The target was the YcxB-like C-terminal domain-containing protein from Dysgonomonas.

Target sequence: MGVFLYSLSMLELNYELEEEDLLQLQLYFASKDEMQIKQRRKEKYRMIGLSLLCGLLLFFDEGYRLLSYFFLGSSVLFFIIYPWWSVWFYKRMYRKHISESMRAEFPYNTKLLLGSEFIEIETKKGYRHYDVKEMDTIIETEHHFFIVTSRQVSIIVPKHRMNNAEEVKMRLLRYKENNQVSFVEDMDWKWK

Starting binder: GLAAEDFFAFYKTLYEAMARRFAYRMENPGNDDEGHAANEADDAETVIELYELFVDFKRRAKQ

This is the structural model for those sequences.
């Protein structure tokens, strides 16, 4: 009886976080941040514009007409392929950032406790306790839950490496019901 | 050939500039004024590097 009631108040998750999990978190927020979207658009036009300008300048010098055609052609080509190339480029840049600046030792072994009014997380680097009132937003994607706290710390829950993802979702939805926590379902989200 | 090498050097310069601007923004989040100023300085440096490449290319193409 007491053990049964205790288990209903606590949900324990043990999982490993990989570099890809942190990458997906970074990419998710990059895809939603208006400033970063604006900067990526500016980078597109900077690259294409400089290629086009170089091609035009070479065009008026008769000795370099062939090279001018290569630069003009490449500016058109990059205008067409930039969506796919930029997906690769920014993914590479975020991955590099994670490996260099976050000192991530992958995989991270993570123990996450989902209580009735609190969340506790334990990793190699320490133990943290979060009151549910400190939570801001819970985001669900195809493979993850991202729990964003008011202290701008995000907890990553990889759905694809656990067998109780629906039970976890039910507990997270309960946090929304009892508090001013947003729950955002973005199941079709992909980095593009 | 020679034209292919210069063509790739141009795009390598653009790539490295994009990477530098990305790294700066990751180290300085949320400061639009400093981010804008850093982008302008990096743009100027990039234009200078491309100009020097262009001059070198024209010199070699005359040979």
């Amino acid at each position: 009886m007491g053990v049964f009631l205790y288990s209903l108040s606590m949900l324990e998750l043990n999982y490993e976080l990989e570099e890809e999990d942190l990458l997906q978190l970074q990419l998710y927020f990059a895809s939603k941040d208006e400033m970063q979207i604006k900067q990526r658009r500016k980078e597109k036009y900077r690259m294409i514009g400089l290629s086009l300008l170089c091609g035009l300048l070479l065009f008026f010098d008769e000795g370099y007409r062939l090279l001018s055609y290569f630069f003009l052609g490449s500016s058109v080509l990059f205008f067409i392929i930039y969506p796919w190339w930029s997906v690769w480029f920014y993914k590479r840049m975020y991955r590099k950032h994670i490996s260099e600046s976050m000192r991530a030792e992958f995989p991270y072994n993570t123990k996450l406790l989902l209580g009735s009014e609190f969340i506790e997380i334990e990793t190699k680097k320490g133990y943290r306790h979060y009151d549910v009132k400190e939570m801001d937003t819970i985001i669900e994607t195809e493979h993850h839950f991202f729990i964003v706290t008011s202290r701008q710390v995000s907890i990553i829950v990889p759905k694809h490496r656990m067998n109780n993802a629906e039970e976890v979702k039910m507990r997270l939805l309960r946090y929304k019901e009892n508090n001013q926590v947003s729950f955002v379902e973005d199941m079709d989200w992909k980095w593009k | 050939g020679l034209a292919a090498e210069d063509f790739f050097a141009f795009y390598k310069t653009l790539y490295e500039a994009m990477a530098r601007r990305f790294a700066y923004r990751m180290e300085n989040p949320g400061n639009d004024d400093e981010g804008h100023a850093a982008n302008e300085a990096d743009d100027a440096e990039t234009v200078i590097e491309l100009y020097e490449l262009f001059v070198d290319f024209k010199r070699r193409a005359k040979q």

All structures and binding changes here came from a computational model that assessed predicted interfaces, and none was measured.

The first trial, Ala61Ser, left predicted affinity about level with the starting binder, which remained the reference, the best design so far. Ala61, on the binder's second helix, rested against target Tyr64, whereas serine only grazed that ring. This small contact probably contributed little.

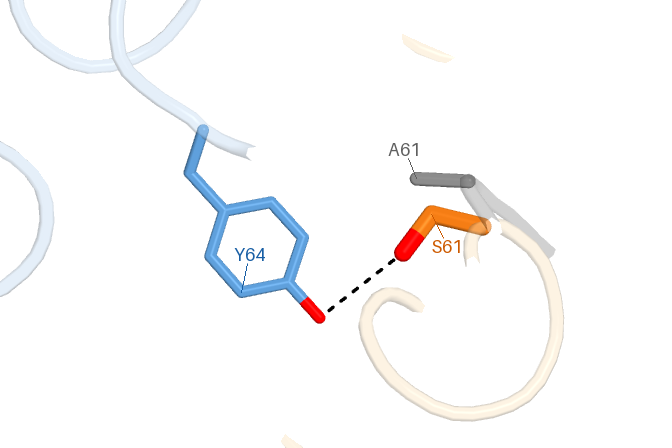
Ala61Ser beside target Tyr64, with the old side chain in gray, the new one in orange and the target in blue. Only one of the repeated predictions is pictured each time, with dashes for its possible hydrogen bonds; some don't hold up in repeat predictions, and the text doesn't count them.

Met26Gln, on the first helix, made no appreciable difference to computed binding. Methionine lay against target Tyr94 and His97, and the more polar glutamine kept only His97, suggesting that the contact with Tyr94 was dispensable.

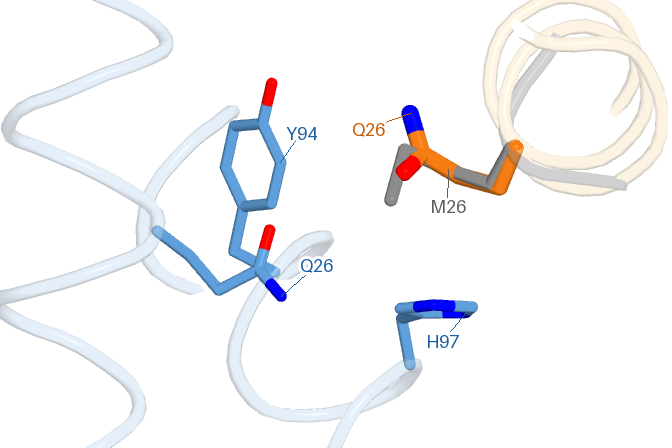
Met26Gln with target Gln26, Tyr94 and His97.

Met18Pro+Arg25Gly was predicted to bind worse than the reference. Proline kept methionine's contacts with target Glu43 and Phe89 but lost Trp85, while glycine gave up arginine's salt bridge to target Glu43 and its contact with Gln39. Packing also shifted elsewhere along the first helix. Proline and glycine both tend to destabilize helices, so lost contacts or a disturbed backbone could explain the drop, though neither substitution was tested alone.

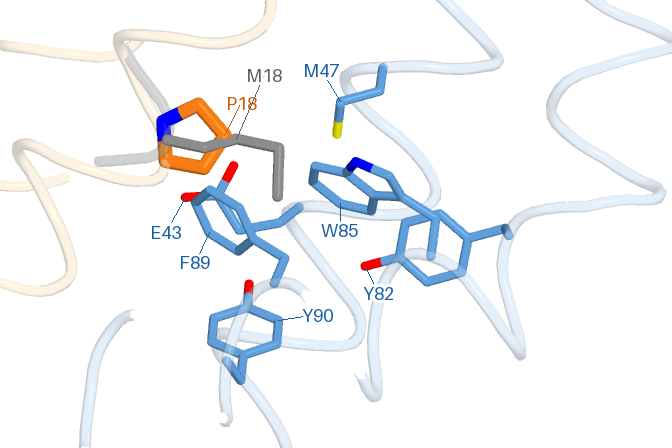
Met18Pro among target Glu43, Trp85, Phe89 and their neighbors.

With Asp6Phe, predicted affinity rose. Aspartate, near the start of the first helix, had no stable partner on the target, whereas phenylalanine reached target Cys54 and Phe71. Covering this nonpolar patch with a ring in place of a charged group plausibly outweighed the loss of packing between binder Tyr11 and target Ser74. This variant became the reference.

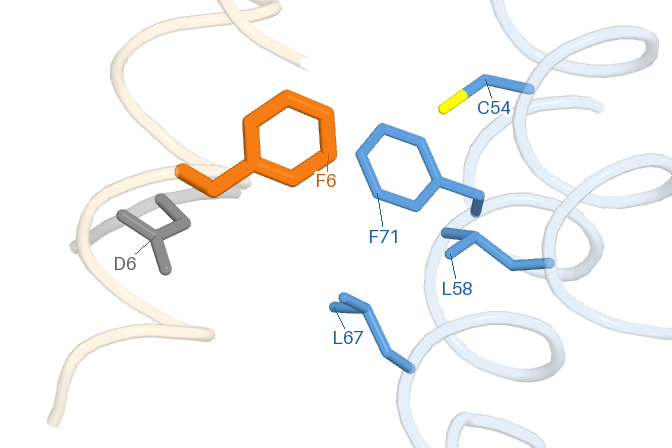
Asp6Phe with target Cys54, Leu58, Leu67 and Phe71.

Tyr11His scored about even with the new reference. Tyrosine hydrogen-bonded to target Ser51 and Ser74 and leaned on Phe71 and Phe78. The smaller histidine kept only the Ser51 bond and the Phe71 contact. New packing elsewhere, of binder Leu14 on target Leu50 and binder Met18 on target Tyr90, may have compensated.

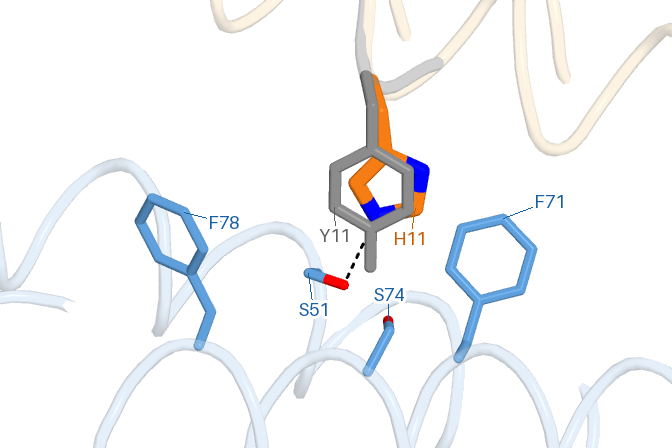
Tyr11His with target Ser51, Phe71, Ser74 and Phe78.

The calculation neither favored nor disfavored Phe7His+Phe22Ile, both on the first helix. His7 stayed against target Phe70 and Phe71, lost Leu67 and hydrogen-bonded to Ser74, while binder Tyr11 lost its own bond to that serine. Ile22 preserved the contacts with target Tyr90, Met93 and Tyr94 and added Phe89, so a branched aliphatic side chain appeared able to cover the same surface as the ring.

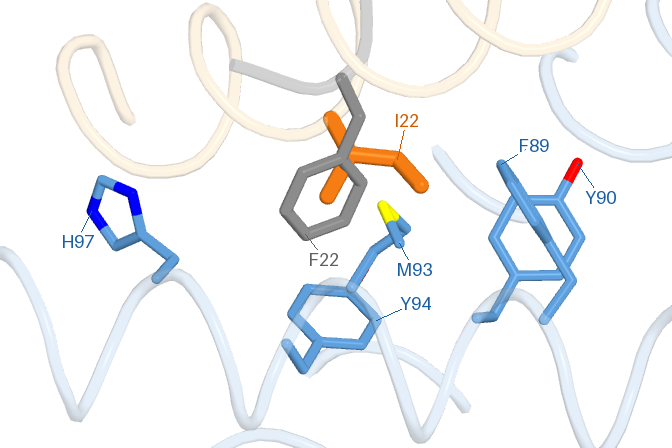
Phe22Ile with target Phe89, Tyr90, Met93, Tyr94 and His97.

Computed binding also held steady with Phe22Ala. Alanine touched target Tyr90 but no longer reached Met93 or Tyr94. Binder Met18 and Arg25 picked up target Tyr90 and Gln36, respectively, yet other contacts disappeared, and the balance did not clearly explain why removing a whole ring cost so little.

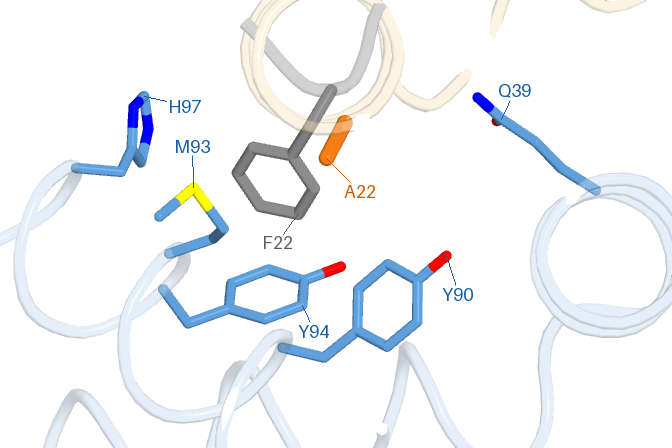
Phe22Ala with target Tyr90, Met93, Tyr94 and nearby residues.

Tyr11Trp was predicted to bind about as well as the reference. The larger ring kept a hydrogen bond to target Ser74 and the contact with Phe78, and it reached Met47, but it gave up Phe71 and the bond to Ser51. The extra bulk seemed to exchange one set of interactions for a comparable one.

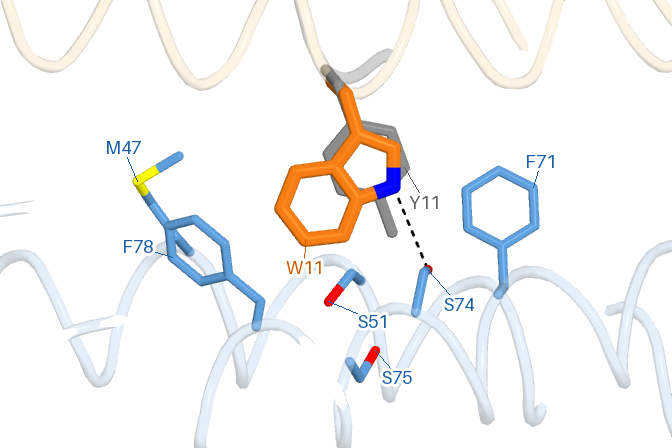
Tyr11Trp with target Met47, Ser51, Phe71, Ser74 and Phe78.

In the next trial, Phe7Met left predicted affinity essentially unchanged. Methionine held on to target Phe70 and Phe71 while losing Leu67 and Ser74. Histidine had retained the same aromatic partners, which suggested that several kinds of side chain could serve against those rings.

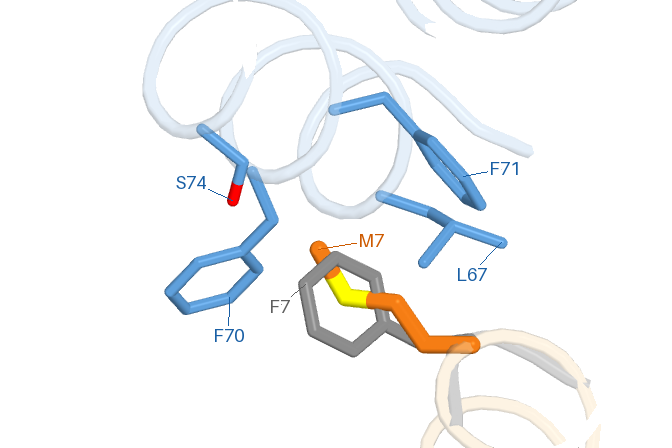
Phe7Met with target Leu67, Phe70, Phe71 and Ser74.

Ala19Val scored neither above nor below the reference. On the first helix, valine added target Phe89 to alanine's contact with Met93. Meanwhile binder Tyr15 lost touch with target Trp88, and binder Tyr11 lost its bond to target Ser74, perhaps offsetting the added nonpolar packing.

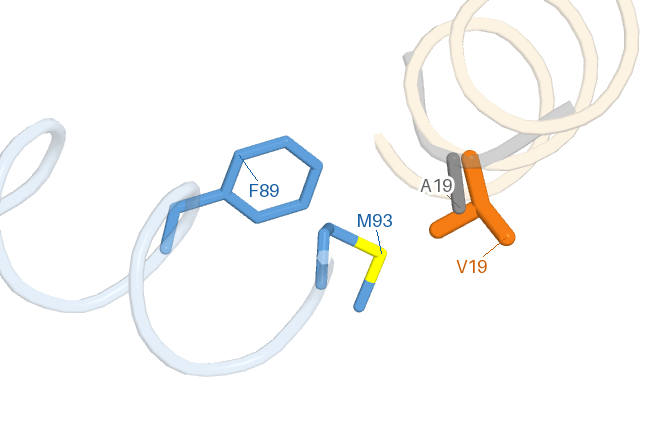
Ala19Val with target Phe89 and Met93.

Ala3Gln+Tyr11Phe was neutral in the calculation. Near the binder's N terminus, Gln3 kept alanine's contact with target Leu67 and extended to Tyr64. Phe11, lacking a hydroxyl, sat against target Ser51, Phe71 and Ser74 without bonding to either serine, and it lost Phe78. Those hydrogen bonds looked dispensable, although Gln3 could have masked a cost.

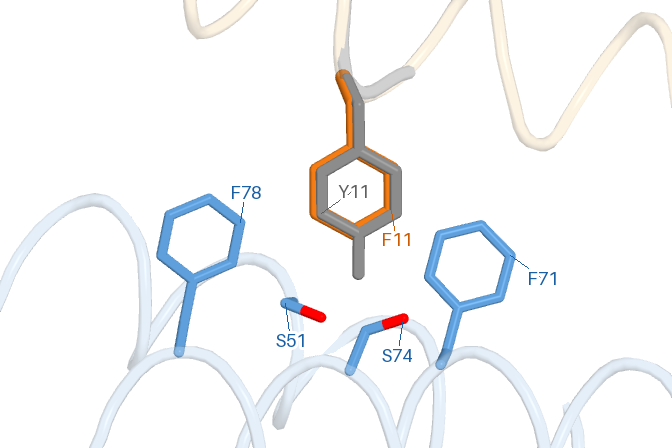
Tyr11Phe with target Ser51, Phe71, Ser74 and Phe78.

With Met18Gln+Met26Leu, computed binding stayed about where it was. Gln18 retained target Glu43, Trp85 and Phe89, lost Met47, and formed hydrogen bonds to Tyr82 and Tyr90. Leu26 kept target His97 but not Tyr94. An amide must shed water to enter an interface, which may have cancelled the benefit of its new bonds.

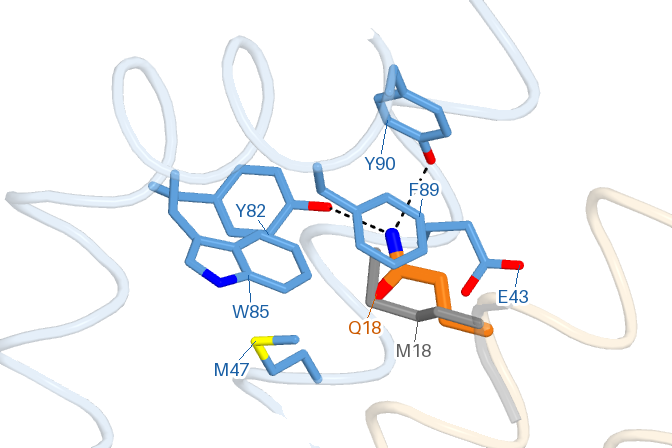
Met18Gln with target Glu43, Met47, Tyr82, Trp85, Phe89 and Tyr90.

Ala19Phe+Phe57Tyr scored on a par with the reference, which still carried only Asp6Phe. Phe19 reached beyond target Met93 to Lys96, and Tyr57, on the second helix, met target Tyr64 and Leu67 just as phenylalanine had. The added hydroxyl found no bonding partner on the target, and extra bulk at position 19 again brought no evident benefit.

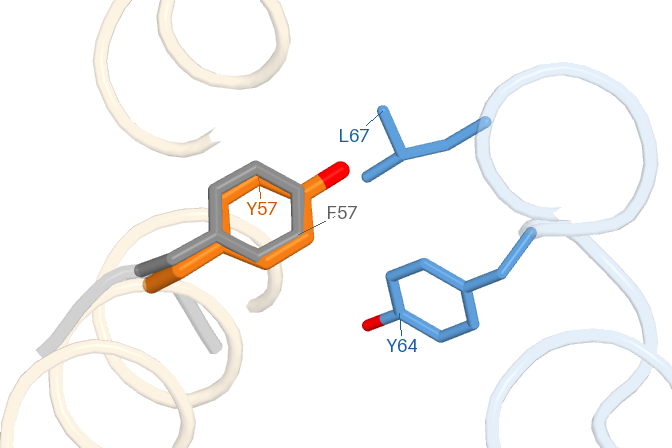
Phe57Tyr with target Tyr64 and Leu67.

Asp43Glu+Phe54Leu, both on the second helix, was favored by the calculation. Binder Asp43 had formed a salt bridge with target Arg46. Glutamate, one methylene longer, bridged to target Lys42 instead, while still lying against Arg46 and making a backbone hydrogen bond with it. Leu54 kept phenylalanine's contact with target Leu58. Elsewhere, binder Phe6 gained target Leu67 and binder Val47 gained target Leu50, while binder Arg21 ceased to pack against target Glu43 and Arg46. Better reach toward the basic residues, an easier fit around leucine, or both could have been responsible. The pair was carried forward together in the new reference.

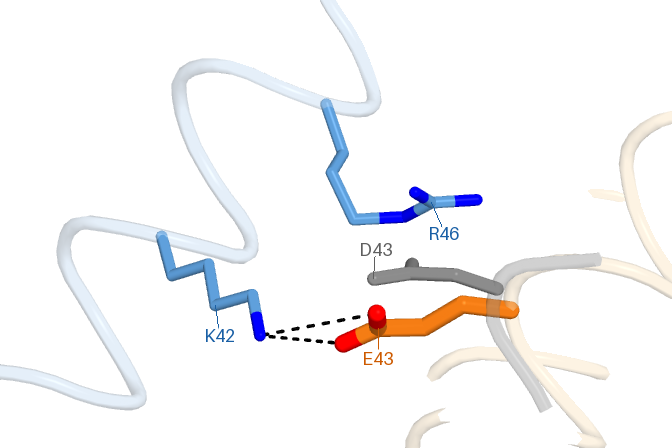
Asp43Glu with target Lys42 and Arg46.

Against this reference, Met18Arg produced no real shift in predicted affinity. Arginine kept methionine's contacts with target Glu43, Trp85 and Phe89 and added hydrogen bonds to target Tyr82, Tyr90 and the backbone of Glu43. As with glutamine, the cost of drawing a polar group out of water may have absorbed the gain.

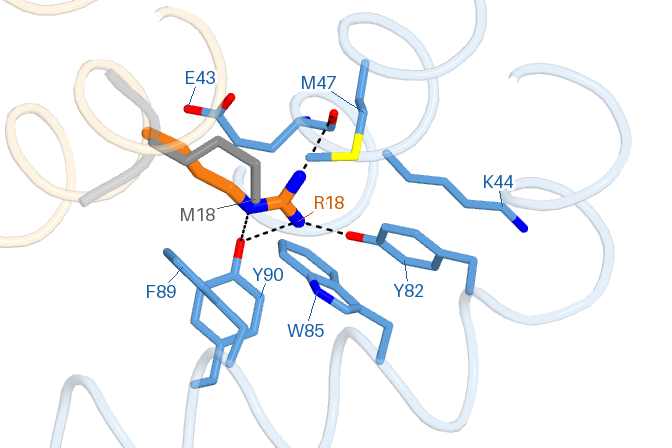
Met18Arg with target Glu43, Tyr82, Trp85, Phe89 and Tyr90.

The binder substitution Glu43Gln was predicted to bind much like the reference. The neutral amide still rested on target Arg46 but lost the backbone hydrogen bond and the salt bridge to Lys42. Binder Glu40, about a helical turn away, now formed salt bridges to both basic residues and probably stood in for the missing charge.

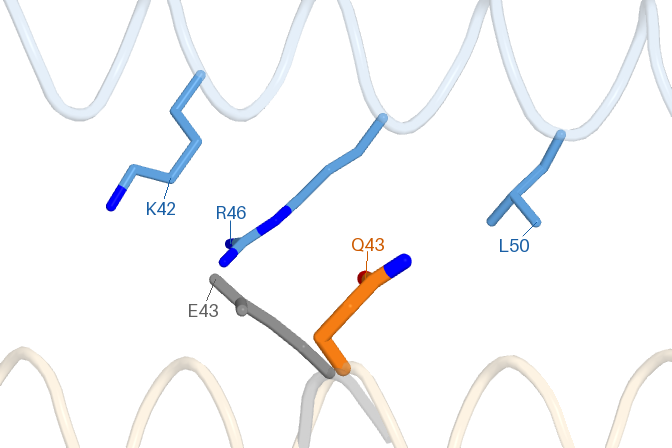
Binder Glu43Gln with target Lys42, Arg46 and Leu50.

The best design overall carried Asp6Phe+Asp43Glu+Phe54Leu. It scored far above the starting binder, and its interface was predicted with confidence.

Final binder: GLAAEFFFAFYKTLYEAMARRFAYRMENPGNDDEGHAANEADEAETVIELYELLVDFKRRAKQ

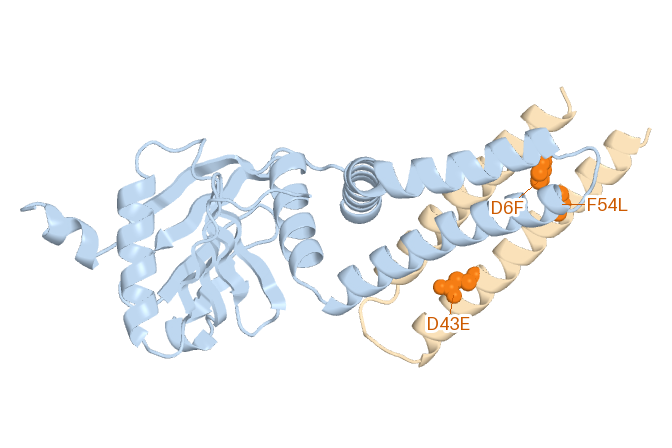
The final complex, with the target in pale blue, the binder in pale orange and the side chains from Asp6Phe, Asp43Glu and Phe54Leu as orange spheres.

For this target, the predictions favored a first helix with a long nonpolar face. Binder Phe6, Phe7, Phe10 and Tyr11 covered the surface around target Ser51, Cys54, Phe70 and Phe71, and phenylalanine in place of aspartate at position 6 was the only gain traced to a single substitution. Farther along, binder Tyr15, Met18 and Phe22 met the aromatic stretch from target Trp85 to Tyr94, while binder Arg21 and Arg25 paired with target Glu43.

On the second helix, the favored arrangement combined an acidic side chain within reach of target Lys42 and Arg46 with leucine at position 54 against target Leu58. Binder Glu43 supplied the charge, though Glu40 appeared able to take over. Binder Val47 and Leu50 covered target Leu50, binder Phe57 lay against target Tyr64 and Leu67, and binder Lys58 paired with target Asp61.

Binder positions 7, 19, 22 and 26 tolerated varied side chains, position 11 accepted every aromatic ring tried, and position 18 accepted long, flexible ones, but added bulk or hydrogen bonds at these sites did not raise predicted affinity. The change to avoid, by the calculation, was proline and glycine together in the first helix, at the expense of contacts with target Trp85, Gln39 and Glu43.